# Fitting a Minibinder to a TenpIN Toxin

Let's begin with a phenylalanine. It sat on a helix of our target, a TenpIN family toxin from a type III toxin-antitoxin system, and several side chains of a 90-residue helical binder gathered around its ring. Every structure and outcome you will meet here came from computation, and no affinity was measured.

Here is the target: MKNFNDFVILHLTQQFYSDYPLSDYPQILRKDKRPYTVFTVKIDGIDFAIPFRSHIKHNHAFITDNRNPEDKCGLDYTKAVVITNQKYIDYQSQPRLRSHEHNVLKGNESKIIGGFKSYLNRYKRAAKRPDVERNKQFCKFSALQYFHKELKIEVS

And here is the starting binder: MMSEEEREELEALEEDAILVVMSVLNLQKQIARERGEPEAFDEDVADFKFRRILRAMRRARNKKEFKRRAIKAAEELDPDLARELRRLLQ

A model of the two together, with the target as the first chain:
């Protein structure tokens, strides 16, 4: 089994949120007084952080807890960010997850990574045709819009 | 009678609209928190707005009706939602 033990459940640092203020980056999630817990993953040499959140009502996510159907919790792909500097990851953090959520993540790393790769590919396709309003809106409501340089989306 | 292609188009439009509505409501929540006024955003009111718009969308039988129903519901509830849904559905 290829175990993706290089994924880590961590917090982002306060420096990340200082460098990406809400006024300039409205689609990046932040919590009052605490950072979001993130699932970190590397794809094609790019480091991503996918946040855990509650109240997920769209399908661009990996759900870790749906025991309350009105409050689904999980990894929201639409709020994933690119980590451009190691200073943005708090490697000493030990975020608390409930045992159920930790076990769901551990058993499903490949599904999470595959689902996020599919989301990333869909985002890239939408970004190539921003003249189509549906694509423009899809990109507008994704945190990936702030990372086009890193994603090599500036195309001719 | 609605073709399979038309049904798939409505399902895709609903998926996109759900993302827009949820994203707008989340932004309103984050702005309230940033301003130090978290109670200016009411979770129950936001959930009511979401459910009302979702119900309107799911009653539509074609794309034109979908646009009309979704936008009308949003206009009655929240101008930010109405604006962003009009942009999506134009």
């Amino acid at each position: 089994m290829k175990n993706f033990n290089d994924f880590v459940i961590l917090h982002l640092t306060q420096q990340f949120y200082s460098d990406y203020p809400l006024s300039d980056y409205p689609q990046i999630l932040r919590k009052d007084k605490r950072p979001y817990t993130v699932f970190t993953v590397k794809i094609d040499g790019i480091d991503f952080a996918i946040p855990f959140r509650s109240h997920i009502k769209h399908n661009h996510a990996f759900i870790t807890d749906n025991r309350n159907p009105e409050d689904k919790c999980g990894l929201d792909y639409t709020k994933a960010v690119v980590i451009t500097n190691q200073k943005y990851i708090d490697y000493q953090s030990q975020p608390r997850l409930r045992s159920h959520e930790h076990n769901v993540l551990k058993g499903n790393e490949s599904k999470i990574i595959g689902g996020f790769k599919s989301y990333l590919n869909r985002y890239k396709r939408a970004a190539k045709r921003p003249d189509v309003e549906r694509n423009k809106q899809f990109c507008k409501f994704s945190a990936l819009q702030y990372f086009h340089k890193e994603l090599k989306i500036e195309v001719s | 009678m609605m073709s399979e292609e038309e049904r798939e188009e409505l399902e895709a439009l609903e998926e996109d609209a759900i993302l827009v509505v949820m994203s707008v409501l989340n932004l309103q929540k984050q702005i309230a928190r940033e301003r130090g006024e978290p109670e200016a955003f009411d979770e129950d009111v936001a959930d009511f707005k979401f459910r009302r718009i979702l119900r309107a969308m799911r009653r539509a039988r074609n794309k034109k009706e979908f646009k009309r129903r979704a936008i009308k519901a949003a206009e009655e509830l929240d101008p930010d939602l109405a604006r962003e849904l009009r942009r999506l559905l134009q």

That ring was the target's Phe141, and the binder's Leu19, Val20, Ser23, Val24 and Glu84 all touched it. The binder's first helix also ran past the target's Arg53, Lys57 and His58 to reach the loop around Leu22 and Leu29. Its second and fourth helices supplied further contacts.

A script chose the edits, all in the binder. Each variant was built on the best design up to that point, which I'll call the parent sequence, and compared with it.

## 1. A12L

Ala12, in the binder's first helix, only grazed the target's Arg134. Compared with the parent sequence, A12L produced tighter predicted binding, and the edit was kept.

Leucine also just brushed Arg134, and the binder's Asn26 lost its hydrogen bond to the target's Arg53. The contacts don't explain this gain.

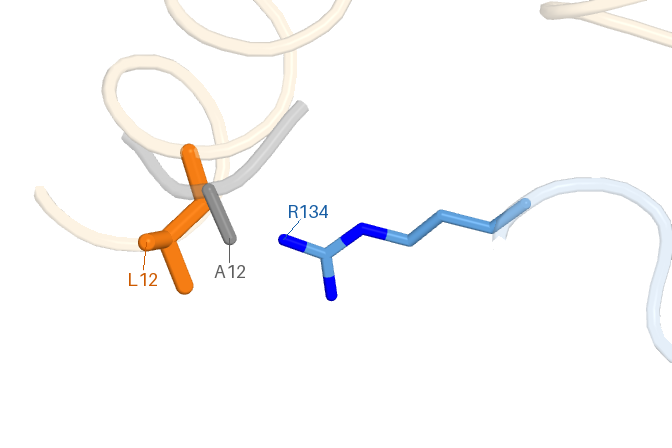
A12L beside the target's Arg134, with the old side chain in gray, the new one in orange and the target in blue. Only one of the repeated predictions is pictured each time, with dashes for its possible hydrogen bonds; a bond that most other predictions lack is treated as absent in the text.

## 2. R87Y+L88H

In the binder's fourth helix, Arg87 lay near the target's like-charged Lys140, and Leu88 rested against the target's Gln137. With these edits, predicted recognition deteriorated sharply.

No reliable complex emerged. Removing a repulsion might have helped, but any benefit was perhaps outweighed by the loss of leucine's packing. We can't separate the edits.

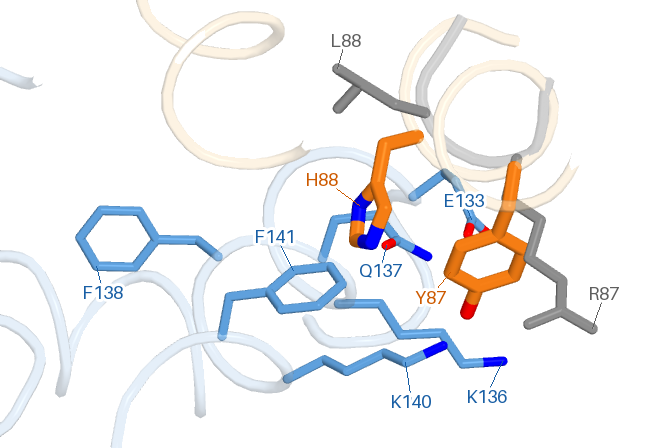
R87Y+L88H laid onto the parent's pose, near the target's Gln137, Lys140 and Phe141.

## 3. E15D+E34R

Along the binder's first helix, Glu15 touched and hydrogen-bonded to the target's Asn59, while Glu34 leaned on the target's Leu22. The variant was predicted to engage the target far less strongly than the parent sequence did.

It could not be placed with confidence. One edit shortened an acid and the other reversed a charge, and either could have been responsible.

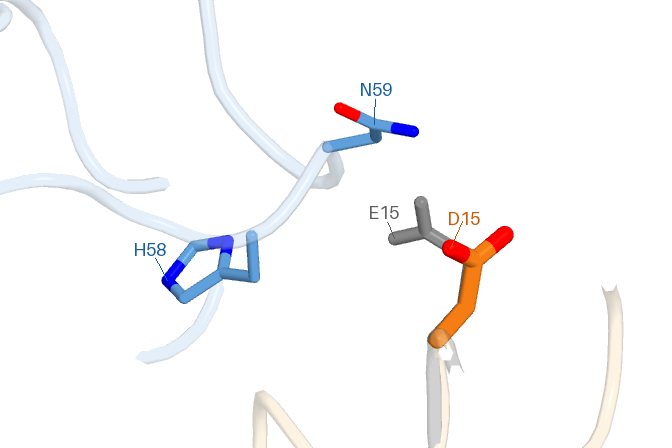
E15D laid onto the parent's pose, beside the target's His58 and Asn59.

## 4. M22K

The binder's Met22, midway along the first helix, lay against the target's loop at Ile56, Lys57 and His58. With M22K, the modelled binder held the target much less avidly.

Its position on the target became uncertain. With the target's Arg53 and Lys57 close by, another positive charge was probably unwelcome.

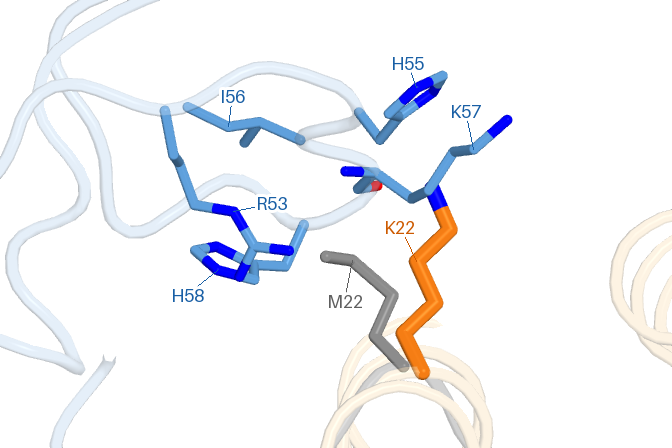
M22K laid onto the parent's pose, among the target's Arg53, Ile56, Lys57 and His58.

## 5. M22L

This time the same methionine, resting on the target's Ile56, Lys57 and His58, became leucine. Predicted affinity went steeply down.

Again there was no trustworthy pose, so keeping the side chain hydrophobic was not enough. Branched leucine may have fitted the loop less well than flexible methionine, while offering nothing to the neighboring charges.

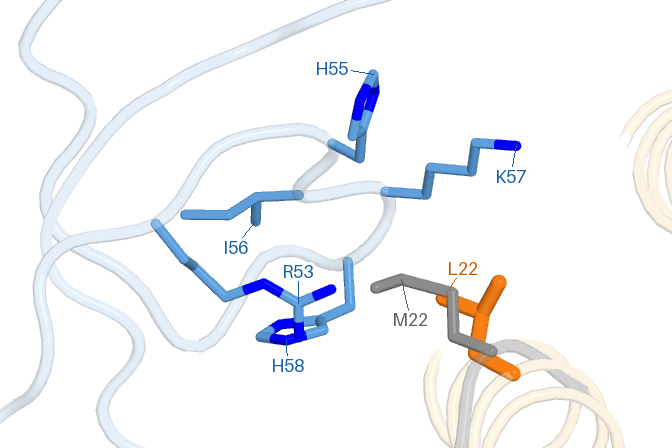
M22L with the target's Arg53, Ile56, Lys57 and His58.

## 6. L88M

Back in the fourth helix, the binder's Leu88 was in contact with the target's Gln137. Against the parent sequence, L88M gave much looser predicted binding.

Yet methionine still touched Gln137, and the binder's Asn26 even regained its hydrogen bond to the target's Arg53. Leucine's shape may have mattered, but the contacts don't account for so large a drop.

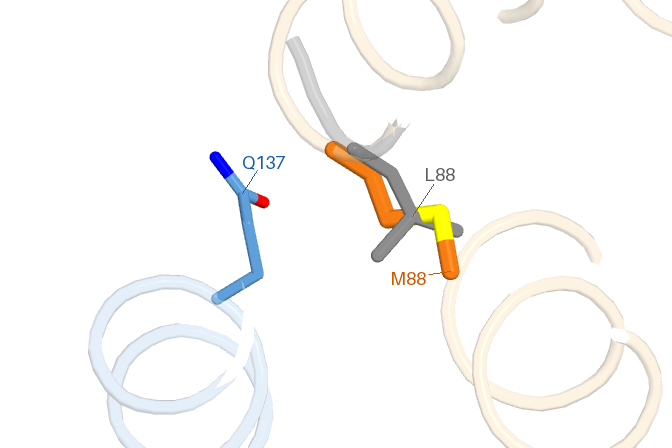
L88M next to the target's Gln137.

## 7. L12F+Q30R

The binder's Leu12 skimmed the target's Arg134. Further along the helix, Gln30 touched the target's Leu22 and hydrogen-bonded to the backbone of the target's Arg30. Once both edits were made, computed recognition worsened greatly.

No convincing arrangement was found. Arginine may have failed to reproduce glutamine's backbone bond, though the bulkier phenylalanine could also have contributed.

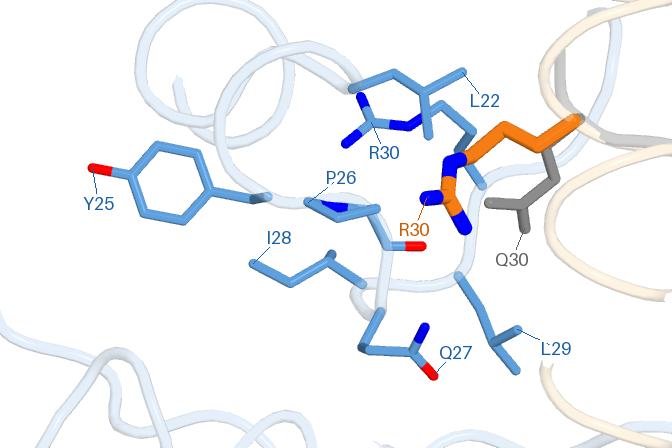
Q30R laid onto the parent's pose, beside the target's Leu22, Ile28, Leu29 and Arg30.

## 8. D16K

Asp16, in the binder's first helix, formed salt bridges with the target's Arg122 and Arg134. The D16K variant was expected to engage the target far more weakly than the parent sequence.

It had no dependable pose. The likely reason is electrostatic: a lysine facing those arginines would turn attraction into repulsion.

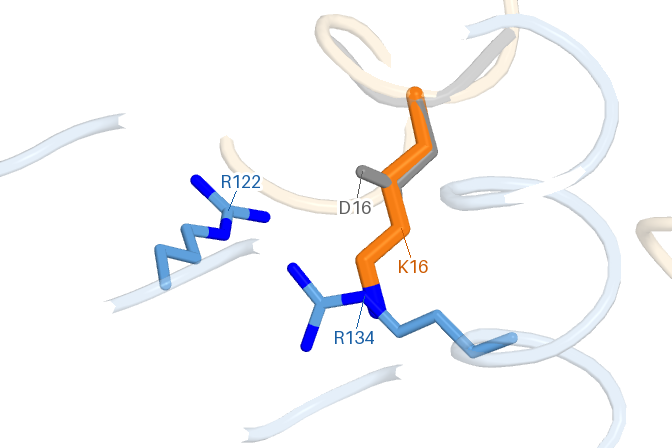
D16K laid onto the parent's pose, with the target's Arg122 and Arg134.

## 9. E34I

The binder's Glu34 sat against the target's Leu22. With isoleucine there, the binder was predicted to bind much less avidly.

The complex was left unresolved. A hydrophobic partner for leucine sounds reasonable, but isoleucine branches near the backbone and may have lacked glutamate's reach. The acid itself may also have mattered, which would fit the earlier variant carrying E34R.

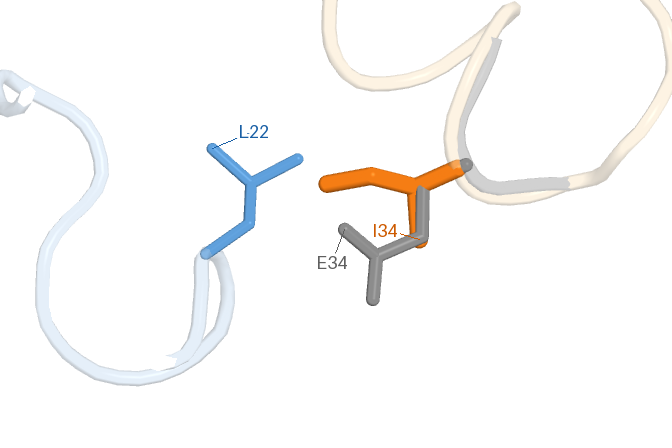
E34I laid onto the parent's pose, next to the target's Leu22.

## 10. Q30I

Now take the binder's Gln30 alone, with its packing on the target's Leu22 and its hydrogen bond to the backbone of the target's Arg30. For Q30I, computed affinity fell a long way.

The binder found no credible placement. Isoleucine's side chain cannot hydrogen-bond, and together with the variant carrying Q30R, this suggested that the loop suited an amide of glutamine's length.

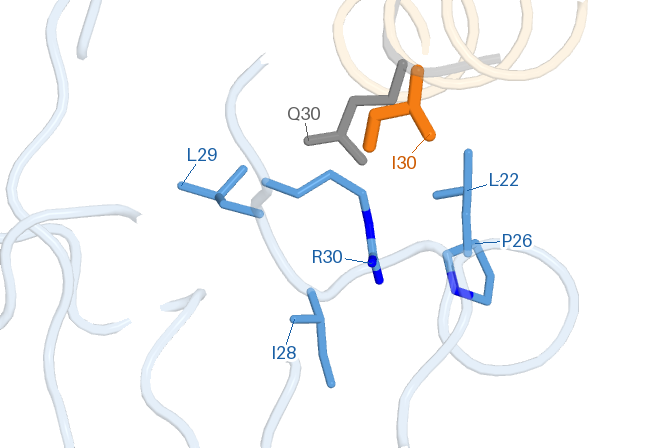
Q30I laid onto the parent's pose, with the target's Leu22, Pro26, Ile28, Leu29 and Arg30.

## 11. V20M+E84K

The binder's Val20 and Glu84 met the target's Phe141 from the first and fourth helices, and Glu84 also made a salt bridge with the target's Lys140. Relative to the parent sequence, these edits produced far looser modelled binding.

No pose could be trusted. Lysine facing lysine is a plausible cause, as is methionine crowding the ring, but neither edit was tested alone.

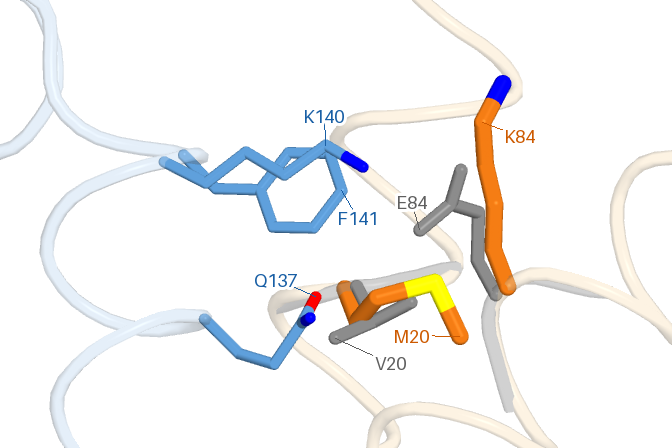
V20M+E84K laid onto the parent's pose, around the target's Gln137, Lys140 and Phe141.

## 12. N26Q

In the parent sequence, the binder's Asn26 hardly reached the target's Leu29 and Arg53 from the first helix. When N26Q was made, predicted recognition improved, and this variant became the parent sequence.

Glutamine settled against Leu29 and hydrogen-bonded to Arg53. It carries the same amide on a chain one carbon longer, which was probably enough to close the gap.

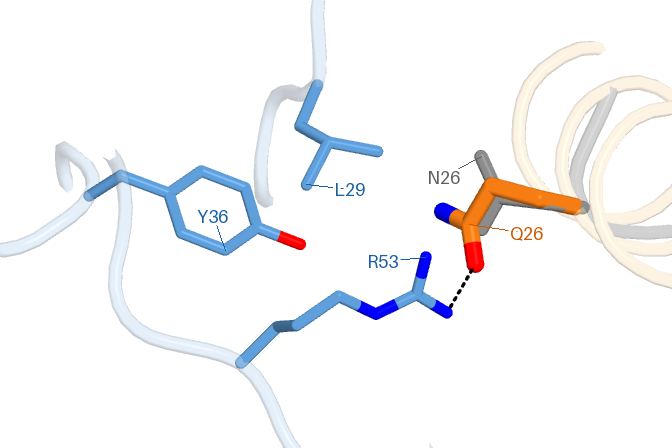
N26Q with the target's Leu29, Tyr36 and Arg53.

## 13. E15S+E84Y

The binder's Glu15 now made only glancing contact with the target's Asn59, while Glu84 still paired with Lys140 and touched Phe141. In the model, this variant engaged the target much less strongly than the parent sequence did.

Serine hydrogen-bonded to Asn59. Tyrosine lay against Lys140 and Phe141 and made a backbone hydrogen bond with the target's Gln137, but the salt bridge was gone. The binder's Leu19 traded the target's Thr78 and Phe141 for Phe138, and the binder's Ser23 lost a hydrogen bond to the target's Lys79. Those losses may have outweighed the new contacts, though we can't assign them to either edit.

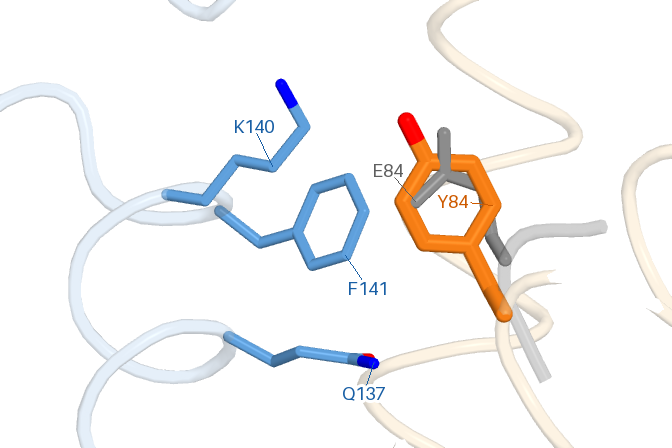
E84Y with the target's Gln137, Lys140 and Phe141.

## 14. E15I

Here the binder's Glu15, with its faint contact to the target's Asn59, was changed by itself. With E15I, the binder was expected to bind far less avidly.

No firm pose was obtained, which so light a contact hardly explains. Isoleucine, serine and aspartate all favor helices less than glutamate does, so one possibility is that Glu15 steadied the first helix.

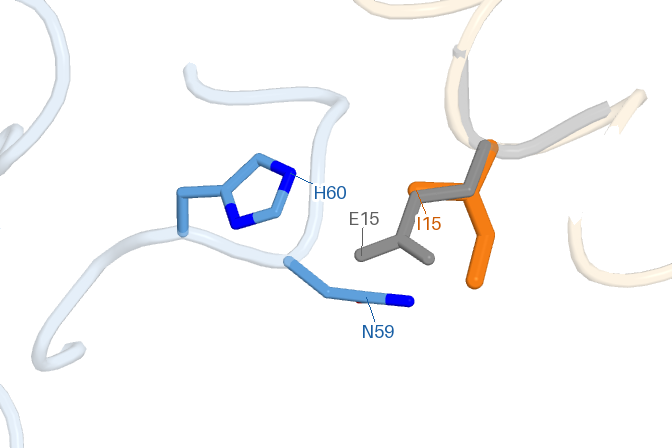
E15I laid onto the parent's pose, near the target's Asn59 and His60.

## 15. I18K+V20A

In the binder's first helix, Ile18 rested on the target's Lys57 and His58, and Val20 on its Phe141. Predicted affinity for this variant dropped markedly.

The new lysine kept His58 but lost Lys57, perhaps through charge repulsion, and alanine still touched Phe141 with less surface to offer. The binder's Glu43 picked up the target's His55, while its Gln90 let go of the target's Glu133. Either edit could have driven the decline.

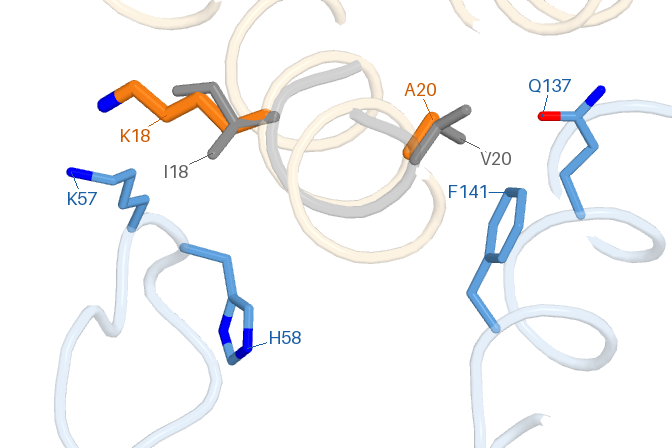
I18K+V20A with the target's Lys57, His58, Gln137 and Phe141.

## 16. M22D+R33E

The binder's Met22 now lay against the target's Arg53, Ile56, Lys57 and His58. Later in the helix, the binder's Arg33 just brushed the target's Arg30, Lys31 and Asp32. Compared with the parent sequence, these edits produced tighter predicted binding, and both were kept.

Aspartate formed a salt bridge with Arg53, hydrogen-bonded to the backbone of Lys57 and stayed against Lys57 and His58, although it sat near the target's like-charged Asp76. Glu33 remained at the fringe. The binder's Leu19 added contacts with the target's His60 and Phe138, its Gln26 packed against Arg53, and its Gln90 lost a hydrogen bond to the target's Glu133.

A small acid plausibly satisfied this basic patch as neither lysine nor leucine could. Still, without separate variants, the credit belongs to the pair.

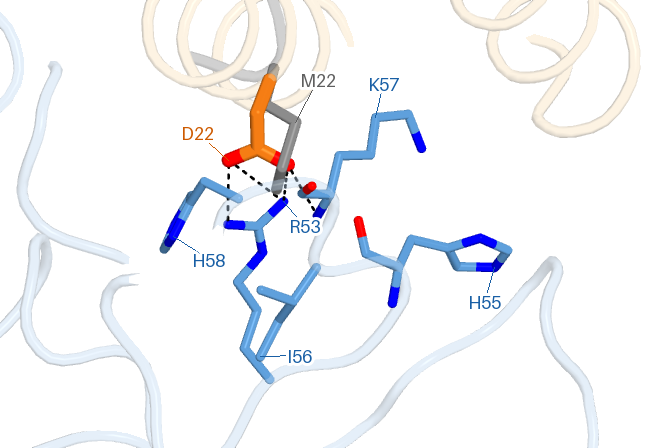
M22D among the target's Arg53, Ile56, Lys57 and His58.

## What this target wants

The best design carried A12L+M22D+N26Q+R33E. It had a confidently modelled interface and was predicted to bind far better than the starting binder.

Here is its sequence: MMSEEEREELELLEEDAILVVDSVLQLQKQIAEERGEPEAFDEDVADFKFRRILRAMRRARNKKEFKRRAIKAAEELDPDLARELRRLLQ

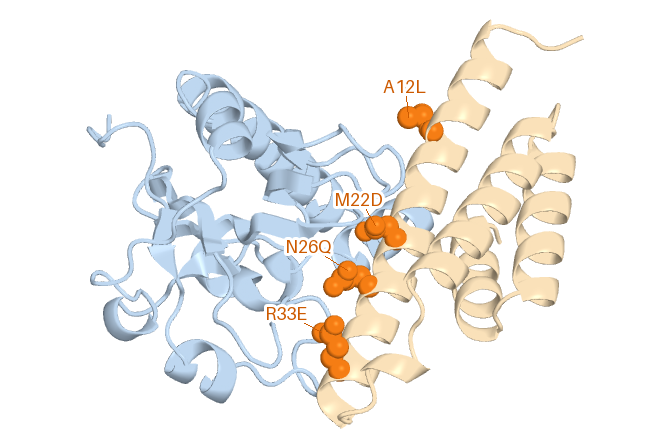
The whole final complex, with the target in pale blue, the binder in pale orange and the side chains that differ from the start as orange spheres.

So what should you take home? The predictions favored acids facing the target's basic residues: the binder's Asp16 at Arg134, Asp22 at Arg53 and Glu84 at Lys140, although the evidence for those last two came from paired edits. They also favored glutamine at binder positions 26 and 30, where the amides reached the target's Arg53 and its loop backbone, respectively.

Between those polar anchors, the favored design kept hydrophobic packing, with the binder's Ile18 on Lys57 and His58, and its Leu19, Val20 and Val24 around Phe141. The predictions also preferred leucine at binder positions 12 and 88 and glutamate at 15 and 34, for less evident reasons.

Above all, they argued against added positive charge, since every variant that introduced lysine or arginine fared much worse. They also discouraged isoleucine at binder positions 15, 30 and 34, and even the mild-looking exchanges M22L and L88M.